# Review of minibinder mutants against a Sphingobacterium HPt domain-containing protein

The target was an HPt domain-containing protein from Sphingobacterium.

Target sequence: MSKFKIINPEVLKSSMMNNMEMVKQLINLYLTQGKVDFETLQSAVEARDLQEVASKSHHIKPTMEYIGATDLRILFQELEQKAKKNEPSDVIEETFSRLKKDFDTAMIELEAYSTSLVDA

Starting minibinder sequence: SNLRQALQTFINIIKMFKKRKKDLKKELKKAKKAGEDEGDIKKKIDQAKKQIKQAKKWLKHYTAQYLKRNAENGVQYDPFVDEITSD

Computed backbone of the complex, before any changes:
Amino acid sequence: MSKFKIINPEVLKSSMMNNMEMVKQLINLYLTQGKVDFETLQSAVEARDLQEVASKSHHIKPTMEYIGATDLRILFQELEQKAKKNEPSDVIEETFSRLKKDFDTAMIELEAYSTSLVDA
Amino acid sequence: SNLRQALQTFINIIKMFKKRKKDLKKELKKAKKAGEDEGDIKKKIDQAKKQIKQAKKWLKHYTAQYLKRNAENGVQYDPFVDEITSD
Repeated sequence: MSKFKIINPEVLKSSMMNNMEMVKQLINLYLTQGKVDFETLQSAVEARDLQEVASKSHHIKPTMEYIGATDLRILFQELEQKAKKNEPSDVIEETFSRLKKDFDTAMIELEAYSTSLVDA
Repeated sequence: SNLRQALQTFINIIKMFKKRKKDLKKELKKAKKAGEDEGDIKKKIDQAKKQIKQAKKWLKHYTAQYLKRNAENGVQYDPFVDEITSD
């Protein structure tokens, strides 16, 4: 089977009790509203709005558990904590850069997994 | 439309875990009547409760965004809001 770096399809399936209709709906949620939420976080980072950075990181963080993205959950936690502590902009931006790399990879992986479900 | 789909997804997740919790409570009743171990069933019920609680947090979050968008667009009545706020 192909190796996923960020998401865990087995966790994703078990999160929805192996209901594949719900798995597909959840993937669509990440690929649509999930991307919008992440773009809002990115805008908050660029605007140096640390209160909004902490708030958005806090809200996105637990949804990473549905897709088994433990590394992402940890990075959202780090970003949330650093924003709450008013850490310097370069520290916030460095953490966000790592987060964005993994988030973009997760979206590619979700699309690939979703496609495999349709073709199968 | 993205917000509406997100709301519907979490409504469906809540329904799914509420059904699982209901079925597990029936199993718990049978185990009690038969004098069988209840520990694993109780743990599964707690897990379903946690999943419902987490999904309700997300539903609340996206509902707030949906209501804000409706207000910004001048929408005074939206029958979908009645659906998502009813129990």

All structures and effects on binding here were computational judgments drawn from a structure prediction model, not measurements.

## M16->E/F17->L

The first mutant, M16->E/F17->L in the binder's first helix, was predicted to impair binding, so the starting design remained the reference. Binder M16 had rested against target M16 and M17, and binder F17 against target M17. The mutant could not be placed reliably on the target. Adding a charge and removing an aromatic ring could each have disturbed this methionine patch, and the pair alone did not show which mattered.

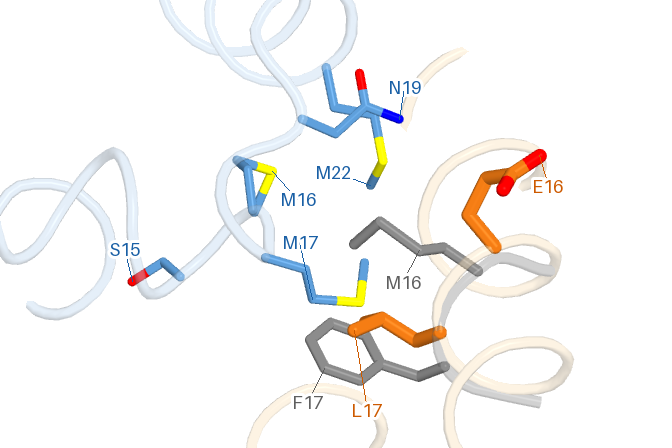
Binder M16->E/F17->L beside target S15, M16, M17, N19 and M22, with old side chains in gray, new ones in orange and target residues in blue. Only one of the repeated predictions is pictured each time, with dashes for its possible hydrogen bonds; a bond that most other predictions lack is treated as absent in the text.

## A6->I

Computed binding went down with A6->I. In the reference, this first-helix alanine sat against target Q33, whereas the mutant had no dependable binding pose. Isoleucine is larger and branches close to the backbone, so it may have crowded a spot where the binder approached the target closely.

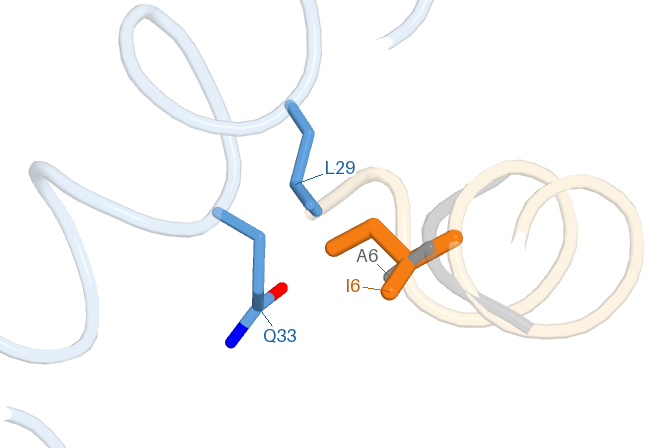
Binder A6->I, overlaid on the reference pose, near target L29 and Q33.

## I13->V/Q65->A

Together, I13->V/Q65->A were predicted to destabilize the complex. Binder I13, in the first helix, had nestled against target M16 and M22, while binder Q65, in the second, only grazed target Q33, D37 and K56. The mutant's placement was uncertain. Shortening a hydrophobic side chain that met two methionines seemed the likelier cause, although neither mutation was tested alone.

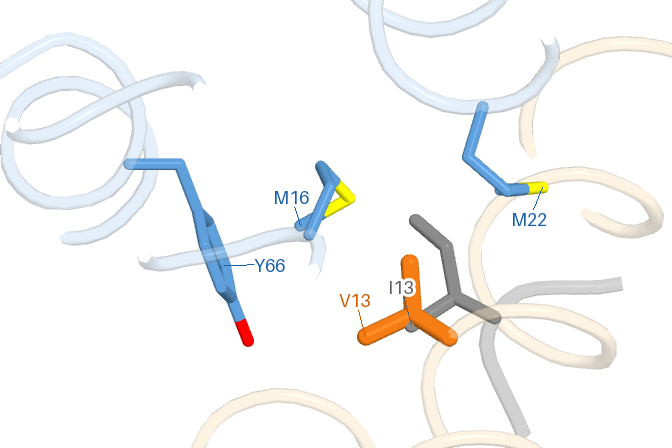
Binder I13->V with target M16, M22 and Y66.

## A6->V

The modelled interaction also got weaker with A6->V. No convincing arrangement emerged to replace the contact between binder A6 and target Q33. Valine is smaller than isoleucine but shares its branching and favors a helix less than alanine does, so even this modest enlargement may have been too much for the site.

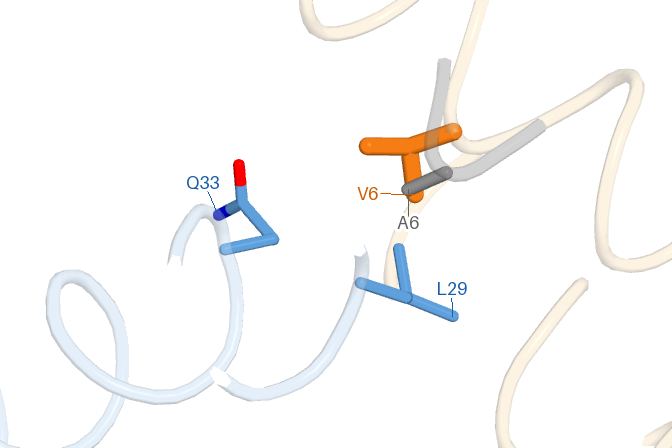
Binder A6->V next to target L29 and Q33.

## F17->Y/R20->Q

F17->Y/R20->Q was predicted to be tolerated, with no clear gain, and was not carried forward. Both first-helix positions kept their contact with target M17, which lies in a loop. Binder Y17 added a hydrogen bond to the backbone of target S15, while binder T9 lost its packing against target Q25. These changes may have offset one another, or may have mattered little as long as target M17 stayed covered.

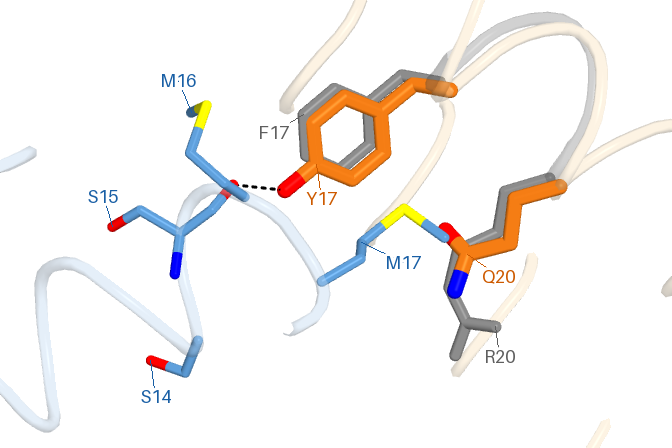
Binder F17->Y/R20->Q alongside target S14, S15, M16 and M17.

## F17->V

On its own, F17->V was predicted to be damaging. The ring of binder F17 had lain against target M17, and the valine mutant had no well-defined pose. Valine is hydrophobic too, but probably lacked the reach and broad face that let phenylalanine or tyrosine cover a methionine side chain.

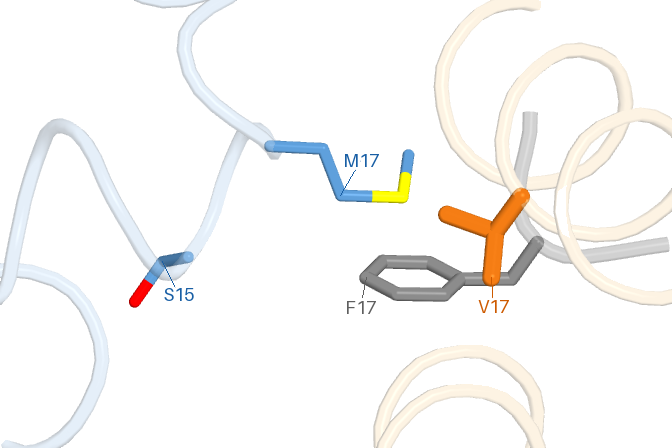
Binder F17->V with target S15 and M17.

## L3->V/Q54->M

With L3->V/Q54->M, computed binding fell. Binder L3, near the start of the first helix, had leaned on target Q33, and binder Q54, in the second helix, had only brushed target P62, E65 and Y66. The mutant's contacts could not be read with confidence. A shorter residue at position 3 or a nonpolar one near the target glutamate could have been responsible.

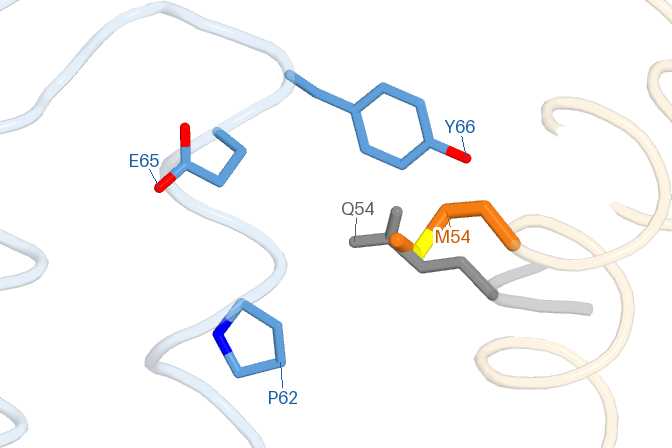
Binder Q54->M near target P62, E65 and Y66.

## M16->E

M16->E alone left computed binding about the same and was not kept. Binder M16 had touched target M16 and M17, whereas the glutamate lay against target M22, perhaps using its carbon stem while leaving its charge exposed to solvent. This tolerance suggested that F17->L was the main liability in the first mutant, although an effect of the combination could not be excluded.

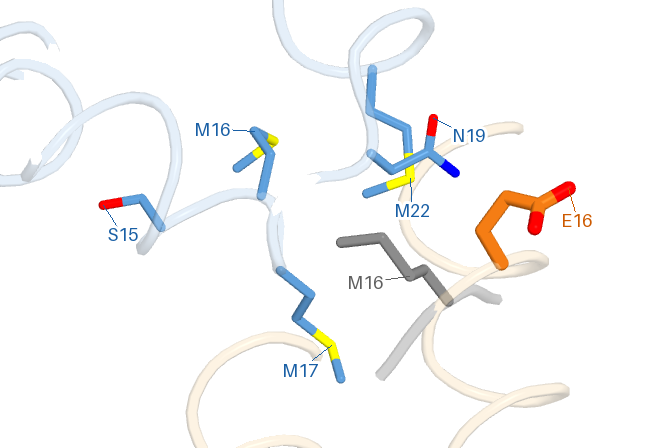
Binder M16->E among target S15, M16, M17, N19 and M22.

## Y62->F

Removing a hydroxyl through Y62->F was predicted to destabilize the complex. From the second helix, binder Y62 had packed against target Q33 and D37 and formed a hydrogen bond with D37. The mutant gave no trustworthy pose. Because phenylalanine keeps the ring but cannot donate that bond, the polar link to the aspartate was probably important.

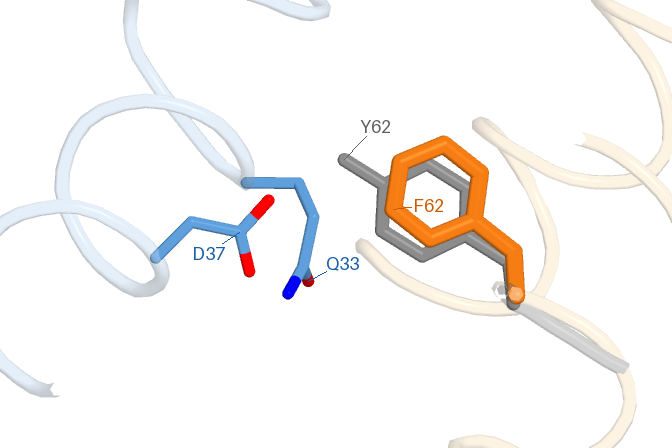
Binder Y62->F, superimposed on the reference pose, with target Q33 and D37.

## Q5->V

Q5->V weakened the modelled interaction. Binder Q5, in the first helix, had made a hydrogen bond to target N28, and with valine there the binding geometry was unresolved. A short, nonpolar side chain cannot pair with an asparagine amide, which plausibly accounted for the decline.

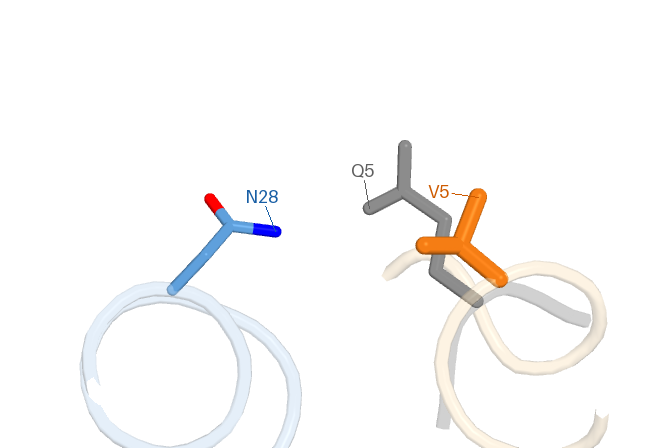
Binder Q5->V, laid over the reference pose, beside target N28.

## A6->L

A6->L was predicted to impair binding. As with the other replacements of this alanine, the close fit against target Q33 gave way to an uncertain placement. Leucine suits helices well, so poor helix formation could not readily explain all three results. Lack of room was the simplest reading for valine, isoleucine and leucine alike.

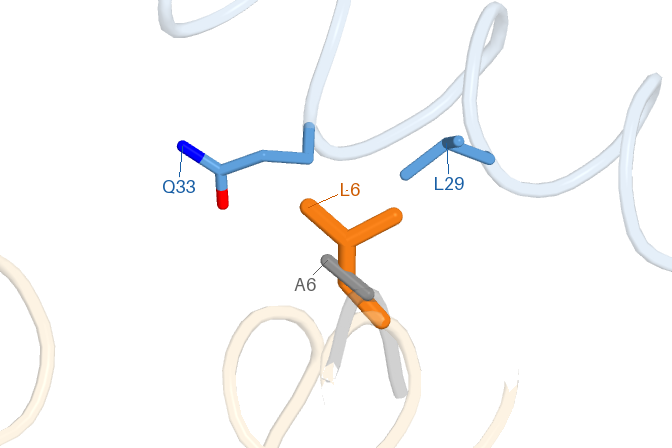
Binder A6->L, overlaid on the reference pose, with target L29 and Q33.

## N2->V/Q47->K

Computed binding dropped with N2->V/Q47->K, leaving the starting design as the reference. Binder N2 had met target T32 at the tip of the first helix, while binder Q47, in the second, had no consistent partner on the target. The mutant could not be positioned with confidence. Losing the asparagine was the more direct explanation, but an indirect effect of the added charge remained possible.

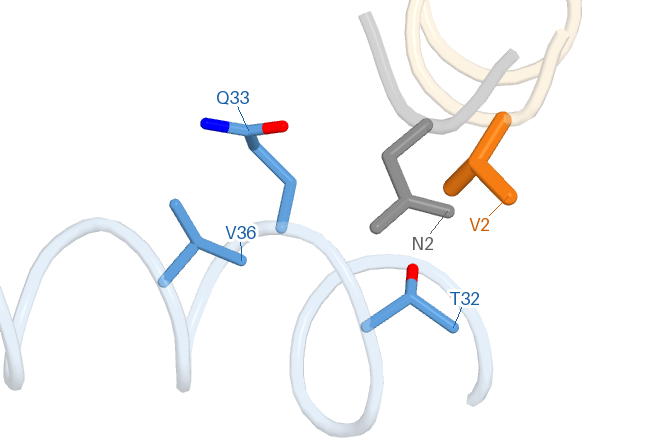
Binder N2->V, superimposed on the reference pose, near target T32, Q33 and V36.

## Q54->K

Q54->K was predicted to improve binding greatly, and this mutant became the reference. Where the second-helix glutamine had only skimmed target P62, E65 and Y66, the lysine formed a salt bridge with E65 and packed against Y66. Lysine appeared to suit both neighbors, offering a positive tip to the carboxylate and a long carbon chain to the aromatic ring. The methionine tried here earlier, together with L3->V, could not have supplied that charge.

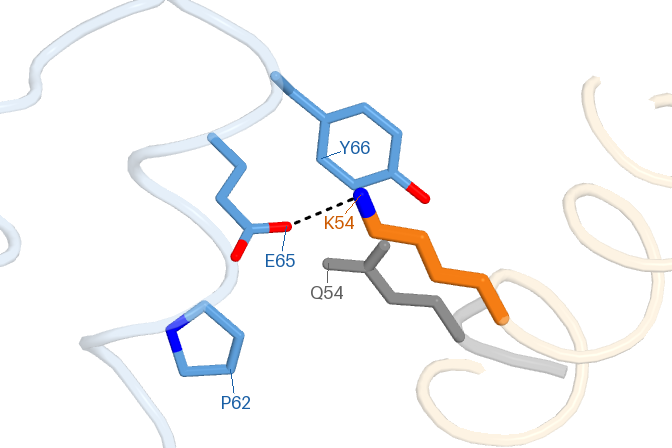
Binder Q54->K with target P62, E65 and Y66.

## N12->F

The modelled interaction became much weaker with N12->F, which was discarded. Binder N12, in the first helix, had touched target M22 and formed a hydrogen bond with target Q25. The mutant adopted a different pose, with F12 against target L26, L29, Y30, T63 and Y66. The new ring seemed to have drawn the binder toward this largely hydrophobic patch at the expense of its earlier arrangement, so good packing for one residue came with a poorer interface overall.

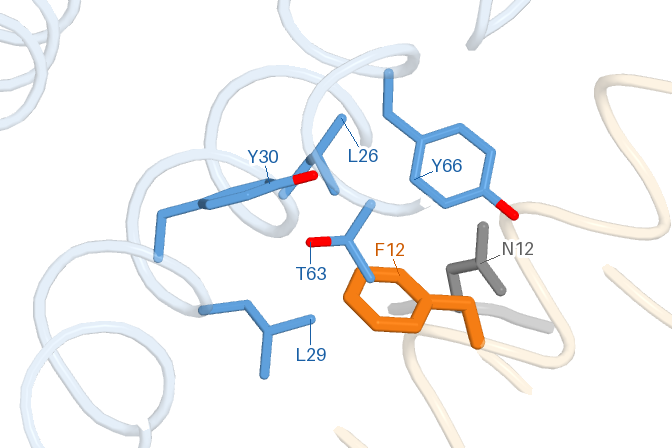
Binder N12->F, with the reference binder laid onto the mutant's pose, among target L26, L29, Y30, T63 and Y66.

## L59->K/Q65->D

The second-helix pair L59->K/Q65->D was predicted to be advantageous and joined K54 in the reference. Binder position 59 had no persistent target contact before or after. Binder D65 gave up the glutamine's glancing contacts with target Q33, D37 and K56, and binder W58 stopped packing against target P62. The contacts did not explain the gain, and neither mutation could be credited separately.

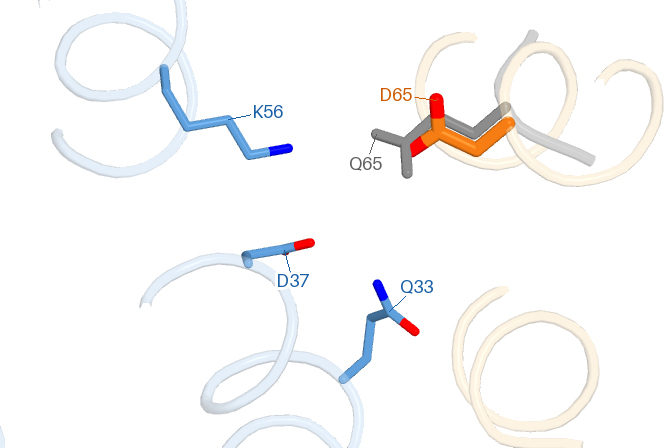
Binder Q65->D near target Q33, D37 and K56.

## F10->L

Computed binding rose sharply with F10->L, which was added to the reference. In the first helix, binder F10 had contacted target L29 and Y66, whereas leucine kept only L29. Its neighbors gained contacts: binder A6 and T9 now packed against target L29, and binder L3 made a backbone hydrogen bond with target Q33. Binder W58 lost its contact with target H59. The smaller side chain probably let the first helix settle more closely along the target.

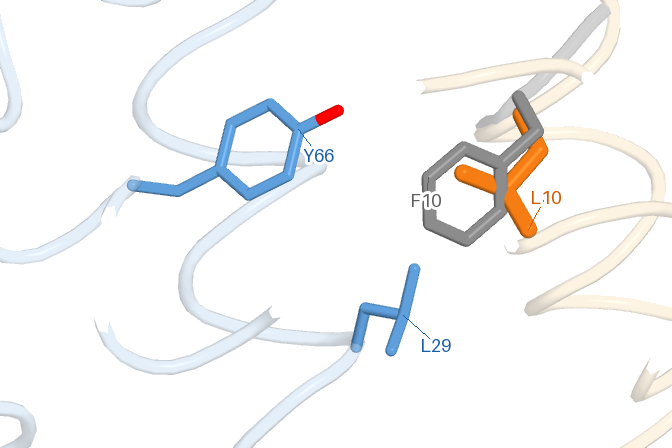
Binder F10->L beside target L29 and Y66.

## F17->Y

F17->Y made no clear difference to computed binding, so the reference kept its phenylalanine. Binder Y17 again lay against target M17 and formed a hydrogen bond with the backbone of target S15, while binder K54 lost its packing contact with target E65. In both tyrosine mutants the extra bond brought no net predicted benefit, suggesting that the aromatic ring supplied most of what this position needed.

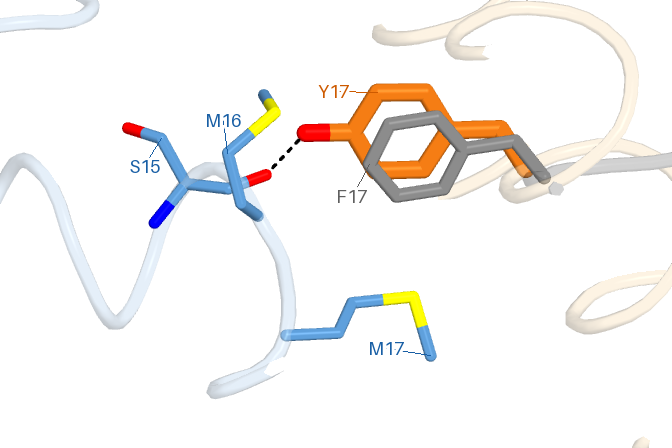
Binder F17->Y with target S15, M16 and M17.

## The design with F10->L/Q54->K/L59->K/Q65->D

The best design overall carried F10->L/Q54->K/L59->K/Q65->D. It was predicted to bind far better than the start, and its interface was modelled with confidence.

Final sequence: SNLRQALQTLINIIKMFKKRKKDLKKELKKAKKAGEDEGDIKKKIDQAKKQIKKAKKWKKHYTADYLKRNAENGVQYDPFVDEITSD

In this complex, binder W58 lay against target L26, L29, Y30, T63 and Y66, the same patch that F12 had occupied in the altered pose. Binder D65 formed a salt bridge with target K56 while sitting near the like charge of target D37. That bridge had not been a steady contact when D65 was introduced, so its contribution remained uncertain.

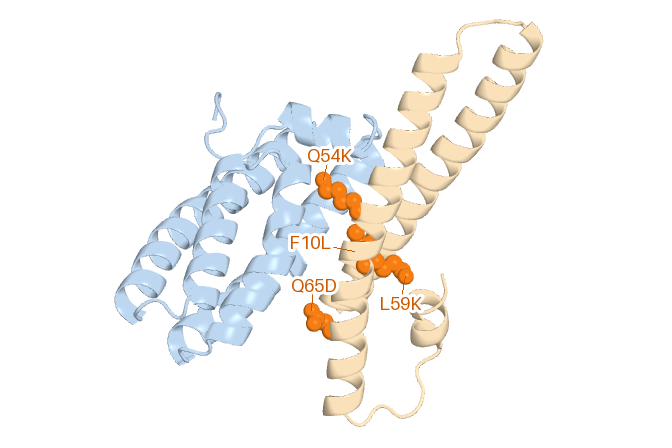
The whole final complex, with the target in pale blue, the binder in pale orange and side chains that differ from the start as orange spheres.

## What the predictions favored for this target

The predictions most clearly favored a lysine at binder position 54, paired with target E65 and lying against Y66, and a leucine rather than phenylalanine at position 10, against target L29. Along the first helix they also favored a small alanine at 6, a glutamine at 5 bonded to target N28, and a polar asparagine at 12 bonded to target Q25.

The target's methionine patch was best served by an aromatic residue at binder position 17, while position 16 accepted glutamate and position 20 accepted glutamine alongside Y17. On the second helix, the predictions favored the hydroxyl of binder Y62 facing target D37. Binder W58 covered a broad, largely hydrophobic patch but was never varied. Support for binder N2, L3, I13, K59 and D65 came only from paired mutations.

The changes to avoid, on these predictions, were added bulk at binder position 6, valine at 5, a large aromatic at 12, a smaller aliphatic residue at 17, and loss of the hydroxyl at 62.